The target was the Glc operon protein GlcG from Pseudomonadota.

Target sequence: MNQRPCLSDPDVQAMAQAARAFARQQRWAVTVAIVDDGGHLLHLQRLEDASPMSVEMATAKARTAALTRRPTQFYEELILGQGRLSFLATPMTGLLEGGLPIRIGDTVVGAIAVSGVTSAQDTQVAQAGIDALNRD

Starting minibinder sequence: SAEAAAVAAALREYRRVVGDTQRFLRRSRNPSDRRIAEQLLLDLYNAAGVLSNGMRHPDPKARQEALDQAISTVEKVDPLLRELEALARARAQ

Predicted complex (target, then binder):
Amino acid sequence: MNQRPCLSDPDVQAMAQAARAFARQQRWAVTVAIVDDGGHLLHLQRLEDASPMSVEMATAKARTAALTRRPTQFYEELILGQGRLSFLATPMTGLLEGGLPIRIGDTVVGAIAVSGVTSAQDTQVAQAGIDALNRD
Amino acid sequence: SAEAAAVAAALREYRRVVGDTQRFLRRSRNPSDRRIAEQLLLDLYNAAGVLSNGMRHPDPKARQEALDQAISTVEKVDPLLRELEALARARAQ
Repeated sequence: MNQRPCLSDPDVQAMAQAARAFARQQRWAVTVAIVDDGGHLLHLQRLEDASPMSVEMATAKARTAALTRRPTQFYEELILGQGRLSFLATPMTGLLEGGLPIRIGDTVVGAIAVSGVTSAQDTQVAQAGIDALNRD
Repeated sequence: SAEAAAVAAALREYRRVVGDTQRFLRRSRNPSDRRIAEQLLLDLYNAAGVLSNGMRHPDPKARQEALDQAISTVEKVDPLLRELEALARARAQ
């Protein structure tokens, strides 16, 4: 029997609140999604004025970041930057920047993703959430 | 204004590439090709949402960043769609 660390409800709330606070400071209308290490939803909130499409994109980015243990920027670069068209034929979704794995030590315990603004801005909001958890 | 002209130009290219992608999707029966076209279309729709949100921002720099990303997405998707079309044609031969 293997044991894994997992995100607690207070962890999820702290990250969500920090991401929301940062987005509000910037006046960015986004959706924030947080998932566990299996890609299962723990938190989803579309902020006021965020496009409905951002719900699906944030959810998909979060799942992909958790399951692949990589920022989703890696896949966006492969596809849009390098033309690796074959990745689009896979069942993978959420292949745009804005999803970040959440780590405790070397272990991925989940992911946070953001959608609704530019790719770099999505990542900044997601990173603000991670920073609240890590406190470093 | 220069900003309005740039947005109008970006929207023209966006509509062209979306239309081409939708047309390909309507005609294709290959499951992998359809999945690729659907994902390209989602990338384009995301770019439109980013542009729409970004153009509401009071800071001109933030508006320009949103515009630049929307343009970049369209410019990157267009050749991928052309490549997909070429692959589909090759299979039909």

All structures were computed, and every statement about binding rests on a predicted interface rather than a measurement.

The first mutant, R35A, was predicted to bind far more weakly than the starting design. R35, in the binder's second helix, had rested against target A89 and T90, and with alanine there the complex could not be modelled reliably. A methyl group was probably too short to cover the surface that arginine had reached.

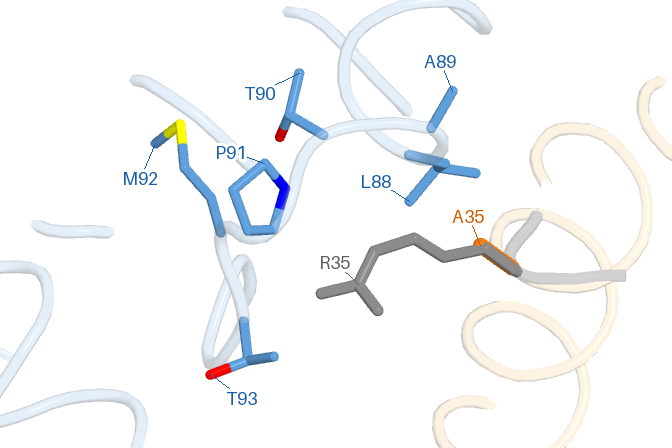
R35A on the earlier design's pose near target A89 and T90, with the old side chain gray, the new one orange and target residues blue. Each close-up shows one of several predicted models, with close polar atoms joined by dashes; the text counts only contacts that most of the models share.

Combining R35I with N53H also gave much weaker predicted binding. No dependable binding mode emerged. Branched isoleucine may have been a poor substitute for arginine against target A89 and T90, or histidine may have crowded the target loops around A29 and G116, which binder N53 had only grazed. The two effects could not be separated.

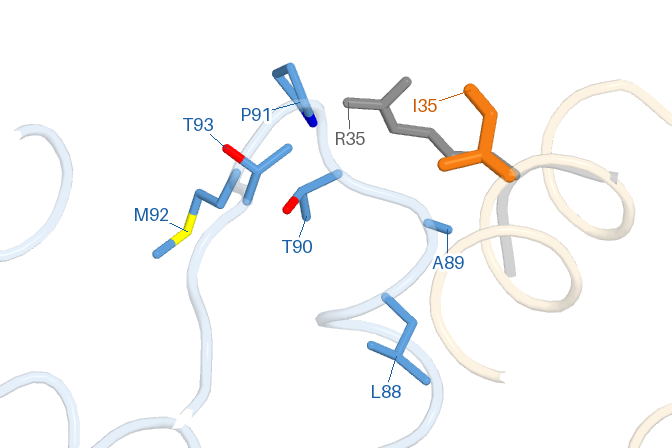
R35I overlaid on the earlier pose, beside target L88 through T93.

The mutant carrying R35K and A62E was predicted to bind more tightly, and it became the working design. Lysine kept the contact with target A89 and hydrogen-bonded to the backbone of T90. In the third helix, where alanine had made no lasting contact, E62 formed hydrogen bonds to target W28 and Q121. Either mutation could have supplied the gain, which came despite binder L80 losing contact with target G83.

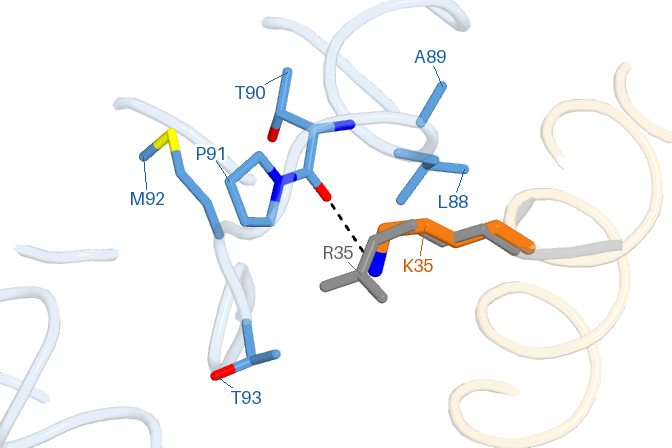
R35K with target A89, T90 and their neighbours.

With V50L and E65Q, binding was predicted to be far weaker than in the working design. Binder V50 had lain against target V117 and T118, while E65 had hydrogen-bonded to target Q121. The mutant could not be placed with confidence, perhaps because leucine was too bulky or because the neutral amide made a poorer hydrogen-bond partner.

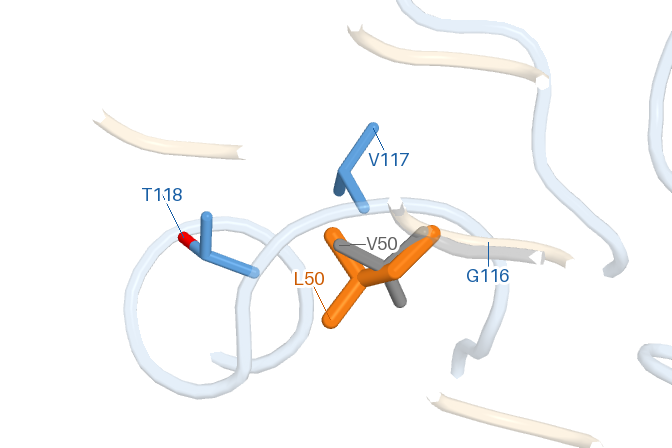
V50L beside target G116, V117 and T118.

A70F together with K76R likewise weakened predicted binding greatly. Of these third-helix positions, A70 had made no stable contact and K76 had leaned on target L80. A large ring might have disturbed the binder's own packing, or arginine might have fitted less well, but there was no trustworthy structure to decide between them.

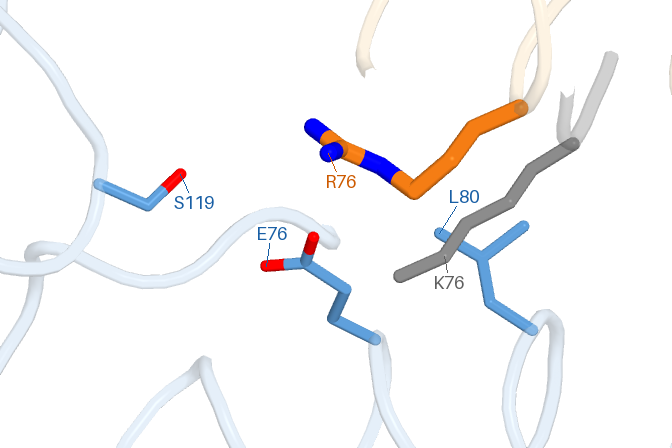
K76R among target E76, L80 and S119.

N53D was predicted to bind much more weakly. In the working design, N53 of the second helix hydrogen-bonded to the backbone of target A29 and G116, whereas the mutant had no well-defined placement. Aspartate has nearly the shape of asparagine but cannot donate a hydrogen bond, suggesting that the site needed a donor or disfavored a negative charge.

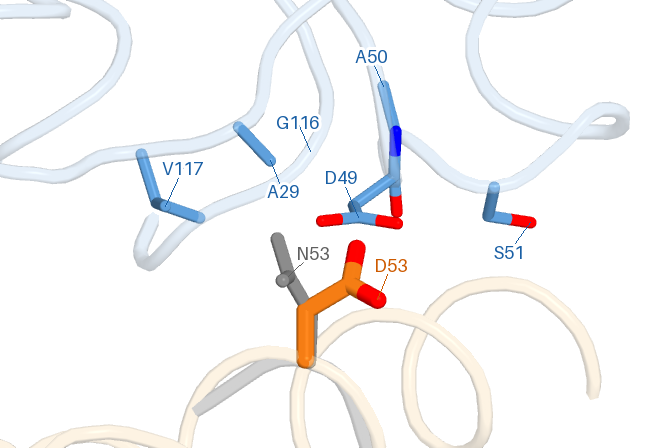
N53D overlaid on the earlier pose, near target A29, D49 and G116.

A large loss in predicted binding followed L84F. Binder L84, in the third helix, had only brushed target L85, so its contacts did not explain why the modelled complex became unreliable. The aromatic ring may have interfered with packing between the binder's helices.

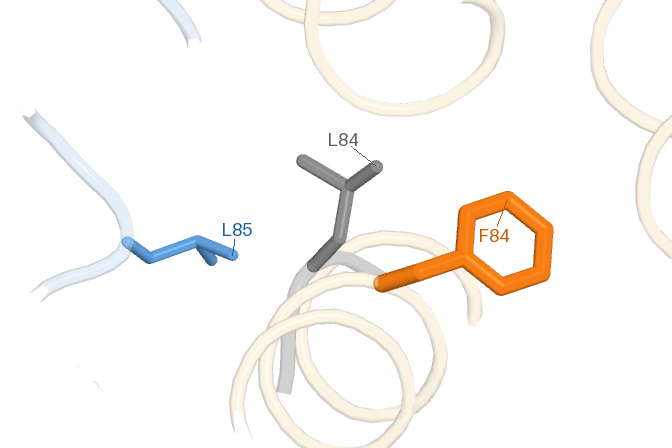
L84F overlaid on the earlier pose, next to target L85.

The H57D mutant was expected to bind far more weakly. From the loop between the second and third helices, H57 had hydrogen-bonded to the backbone of target Q26 and lain against R27. Aspartate left the binding mode uncertain, plausibly because it offered neither the ring surface nor the hydrogen-bond donor of histidine.

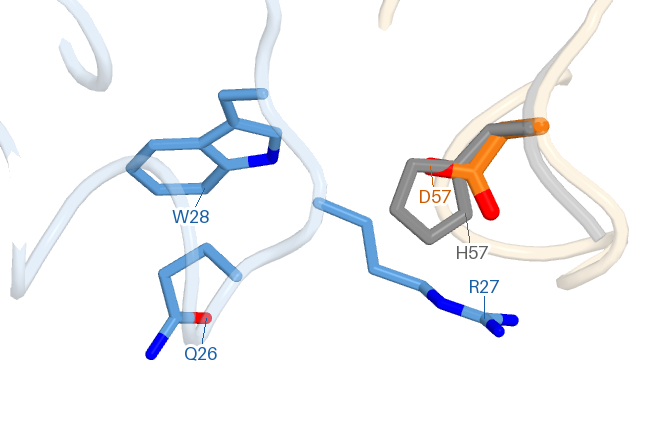
H57D overlaid on the earlier pose, with target Q26, R27 and W28.

For N53I, the prediction was again much weaker binding. No credible complex was obtained. An isoleucine side chain cannot form the bonds that asparagine made to the backbone of target A29 and G116, and hydrophobic bulk apparently did not compensate.

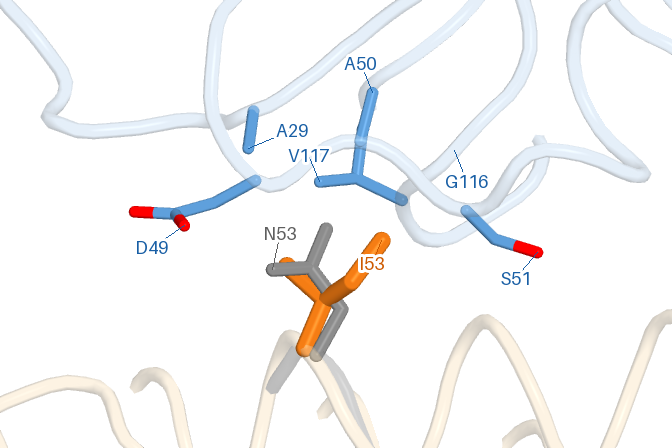
N53I overlaid on the earlier pose, near target A29, G116 and V117.

N53R, too, was predicted to bind far more weakly. Arginine can donate hydrogen bonds, yet this mutant also lacked a reliable placement, and the side chain was probably too long for the site at target A29 and G116. Taken with aspartate and isoleucine, it pointed to a need for a compact, neutral amide.

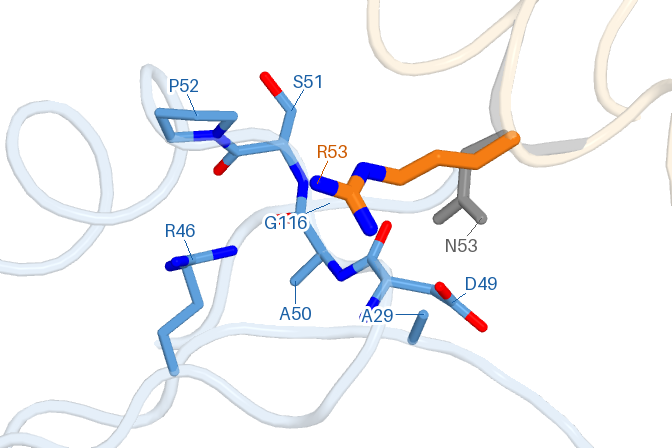
N53R overlaid on the earlier pose, near target A29, R46, D49 and G116.

S32V was predicted to bind far more tightly and was carried into the working design. Serine and valine at this second-helix position both only skimmed target A89, although binder L80 regained its contact with target G83. The local contacts did not account for so large a gain. A nonpolar side chain may have subtly changed how the binder sat.

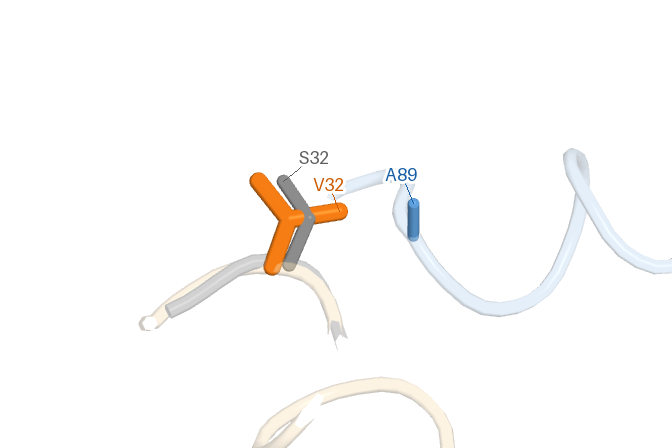
S32V beside target A89.

E83V made predicted binding much weaker. Valine still touched target L85 from the third helix, as glutamate had, but binder Q39 lost its hydrogen bond to the backbone of target M92, and binder Q69 lost both its bond and its packing with target S119. These distant losses suggested that the short, branched residue had shifted the binder as a whole.

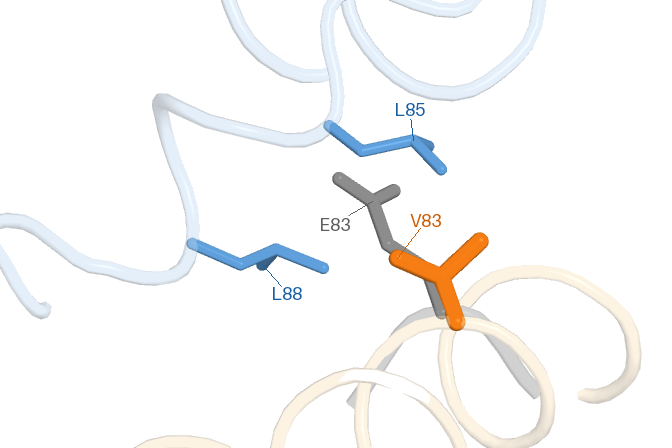
E83V with target L85 and L88, the old binder overlaid on the new pose.

Much tighter binding was predicted for D43I, which joined the working design. Aspartate in the second helix had scarcely reached target L80 and L96, whereas isoleucine packed against both. Binder Q39 also gained a hydrogen bond to the backbone of target T90, and binder Q39 and L42 came into contact with target T93. Replacing a charge beside leucines with hydrocarbon probably made the surface easier to bury and let its neighbours settle closer.

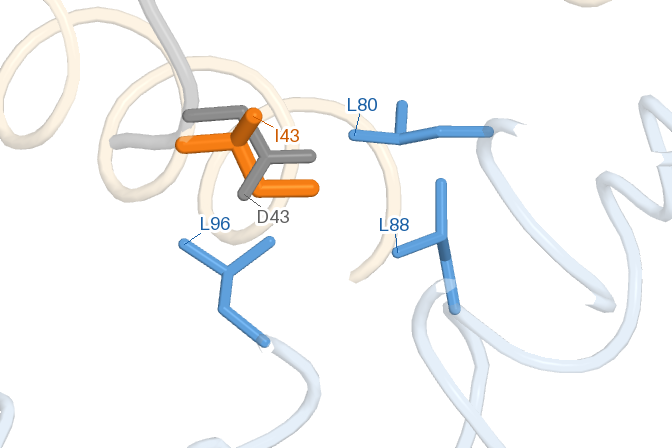
D43I among target L80, L88 and L96.

V32Y left predicted binding about the same, so valine was retained. Tyrosine lay against target A89, which valine had hardly touched. The added contact brought no evident benefit, suggesting that covering A89 more fully was not what mattered at this position.

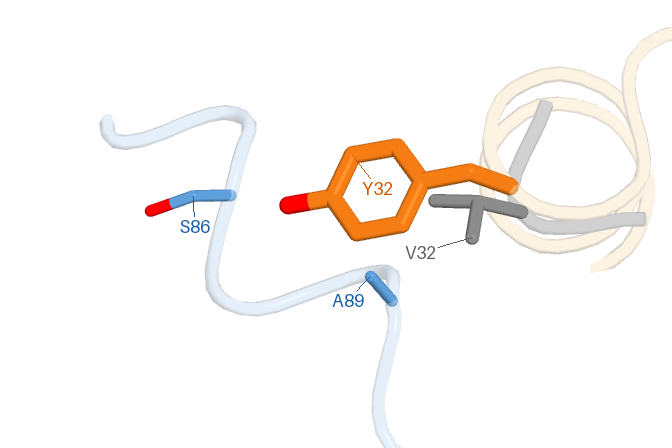
V32Y with target S86 and A89.

The V50S and E65H mutant was predicted to bind about as tightly as the working design and was not kept. Serine stayed against target V117 and hydrogen-bonded to its backbone, but gave up T118. Histidine lost glutamate's bond to target Q121, and binder Q69 lost one to target S119. The new backbone bond may have offset these losses.

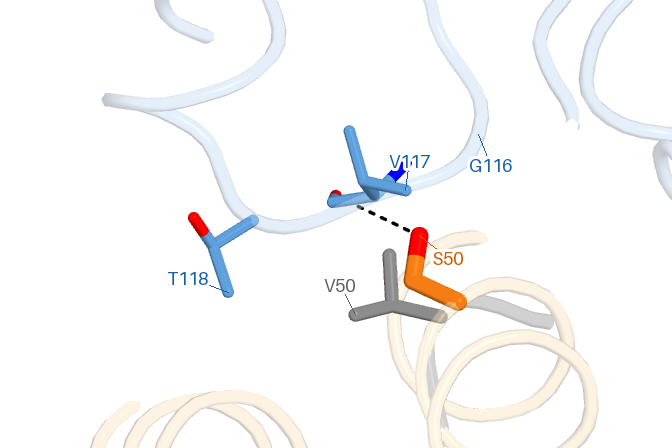
V50S beside target G116, V117 and T118.

Pairing L40M with E83K produced no appreciable change in predicted binding, and neither was adopted. Methionine preserved the contact with target L88 and lysine that with target L85, which binder L84 now also met. Tolerance of a reversed charge, set against the result for valine, suggested that binder position 83 depended more on side-chain length and shape than on charge.

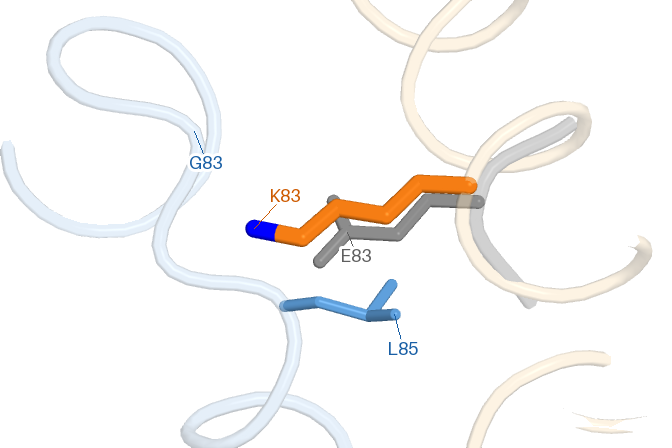
E83K near target G83 and L85.

A2S with N46E was also predicted to bind about equally well, leaving the working design unchanged. Position 2, in the first helix, had no persistent target contact in either form. E46 kept asparagine's packing against target M57 and L96 and added a hydrogen bond to S115. Its carboxylate lay near target D122, however, and repulsion may have cancelled the benefit.

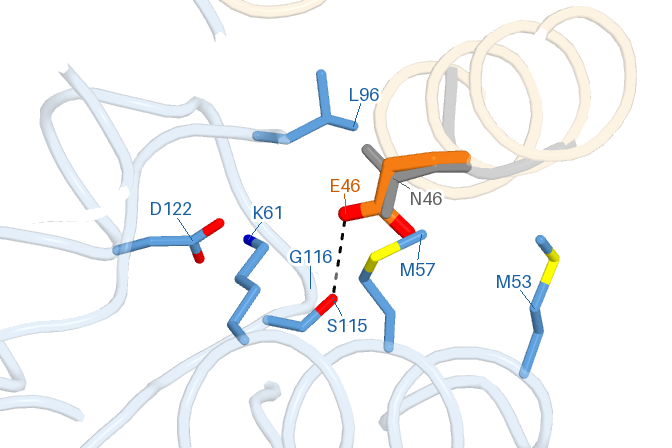
N46E among target M57, L96, S115 and D122.

Predicted binding held roughly steady with L42E, which was not carried forward. Leucine had packed against target M53 and T93, while glutamate only grazed target M53 and M57, and binder Q39 lost its contact with target T93. That packing therefore seemed dispensable, perhaps because the charged side chain could remain in water.

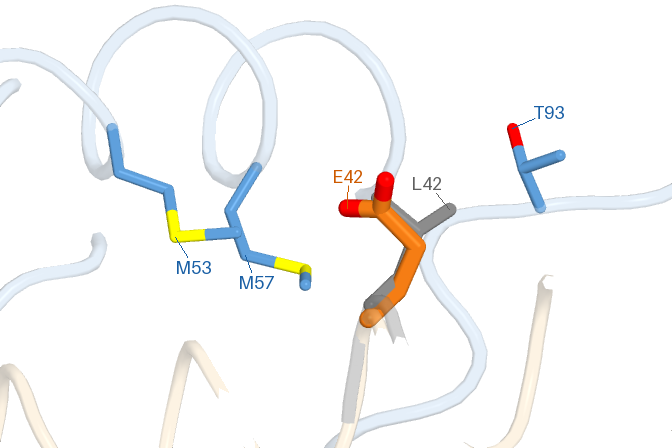
L42E with target M53, M57 and T93.

N46D made little difference to predicted binding, and asparagine stayed. Aspartate lay against target M57 and L96 just as asparagine had. Unlike binder N53, N46 had made no hydrogen bond to the target, which may explain why the same exchange was tolerated here.

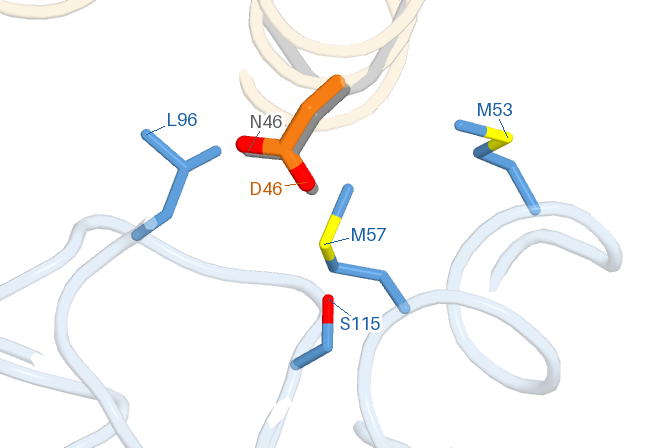
N46D near target M53, M57, L96 and S115.

The best design overall carried S32V, R35K, D43I and A62E. Its interface was modelled with confidence, and it was predicted to bind far more tightly than the starting design.

Final sequence: SAEAAAVAAALREYRRVVGDTQRFLRRSRNPVDRKIAEQLLLILYNAAGVLSNGMRHPDPKERQEALDQAISTVEKVDPLLRELEALARARAQ

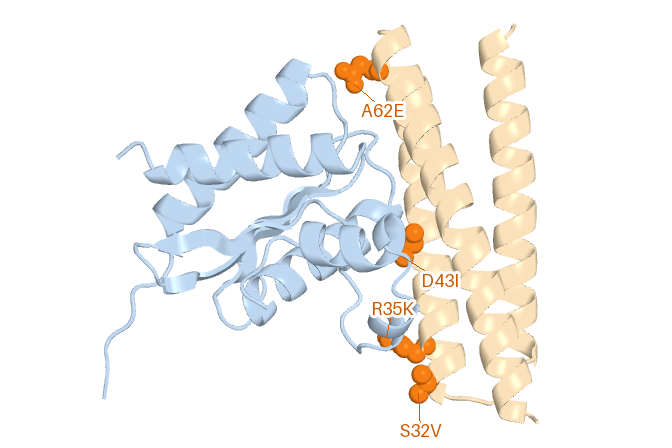
The final complex, with the target pale blue, the binder pale orange and the side chains that differ from the start as orange spheres.

The predictions favored a binder that met the target's leucine-rich surface with nonpolar side chains. Binder I36, L40, I43 and L80 together covered target L80, L85, L88 and L96, and isoleucine in place of aspartate at position 43 was the clearest case of matching that chemistry. At binder position 32, valine was preferred to serine and tyrosine did about as well, for reasons the contacts left open.

Around that patch, the favored binder hydrogen-bonded to the backbone of the target through Q39, N53 and H57. Asparagine at position 53 tolerated none of the replacements tried, and histidine at 57 was strongly preferred to aspartate. A long, basic residue suited position 35, and lysine there was favored jointly with E62, which reached target W28 and Q121. Binder positions 42 and 46 accepted acidic residues with little predicted effect.

The predictions argued against shortening binder position 35 to alanine, placing valine at 83, where long polar side chains served, or enlarging 84 to phenylalanine. V50L with E65Q and A70F with K76R were also disfavored, though only tested as pairs. An extra contact or hydrogen bond did not by itself ensure tighter predicted binding.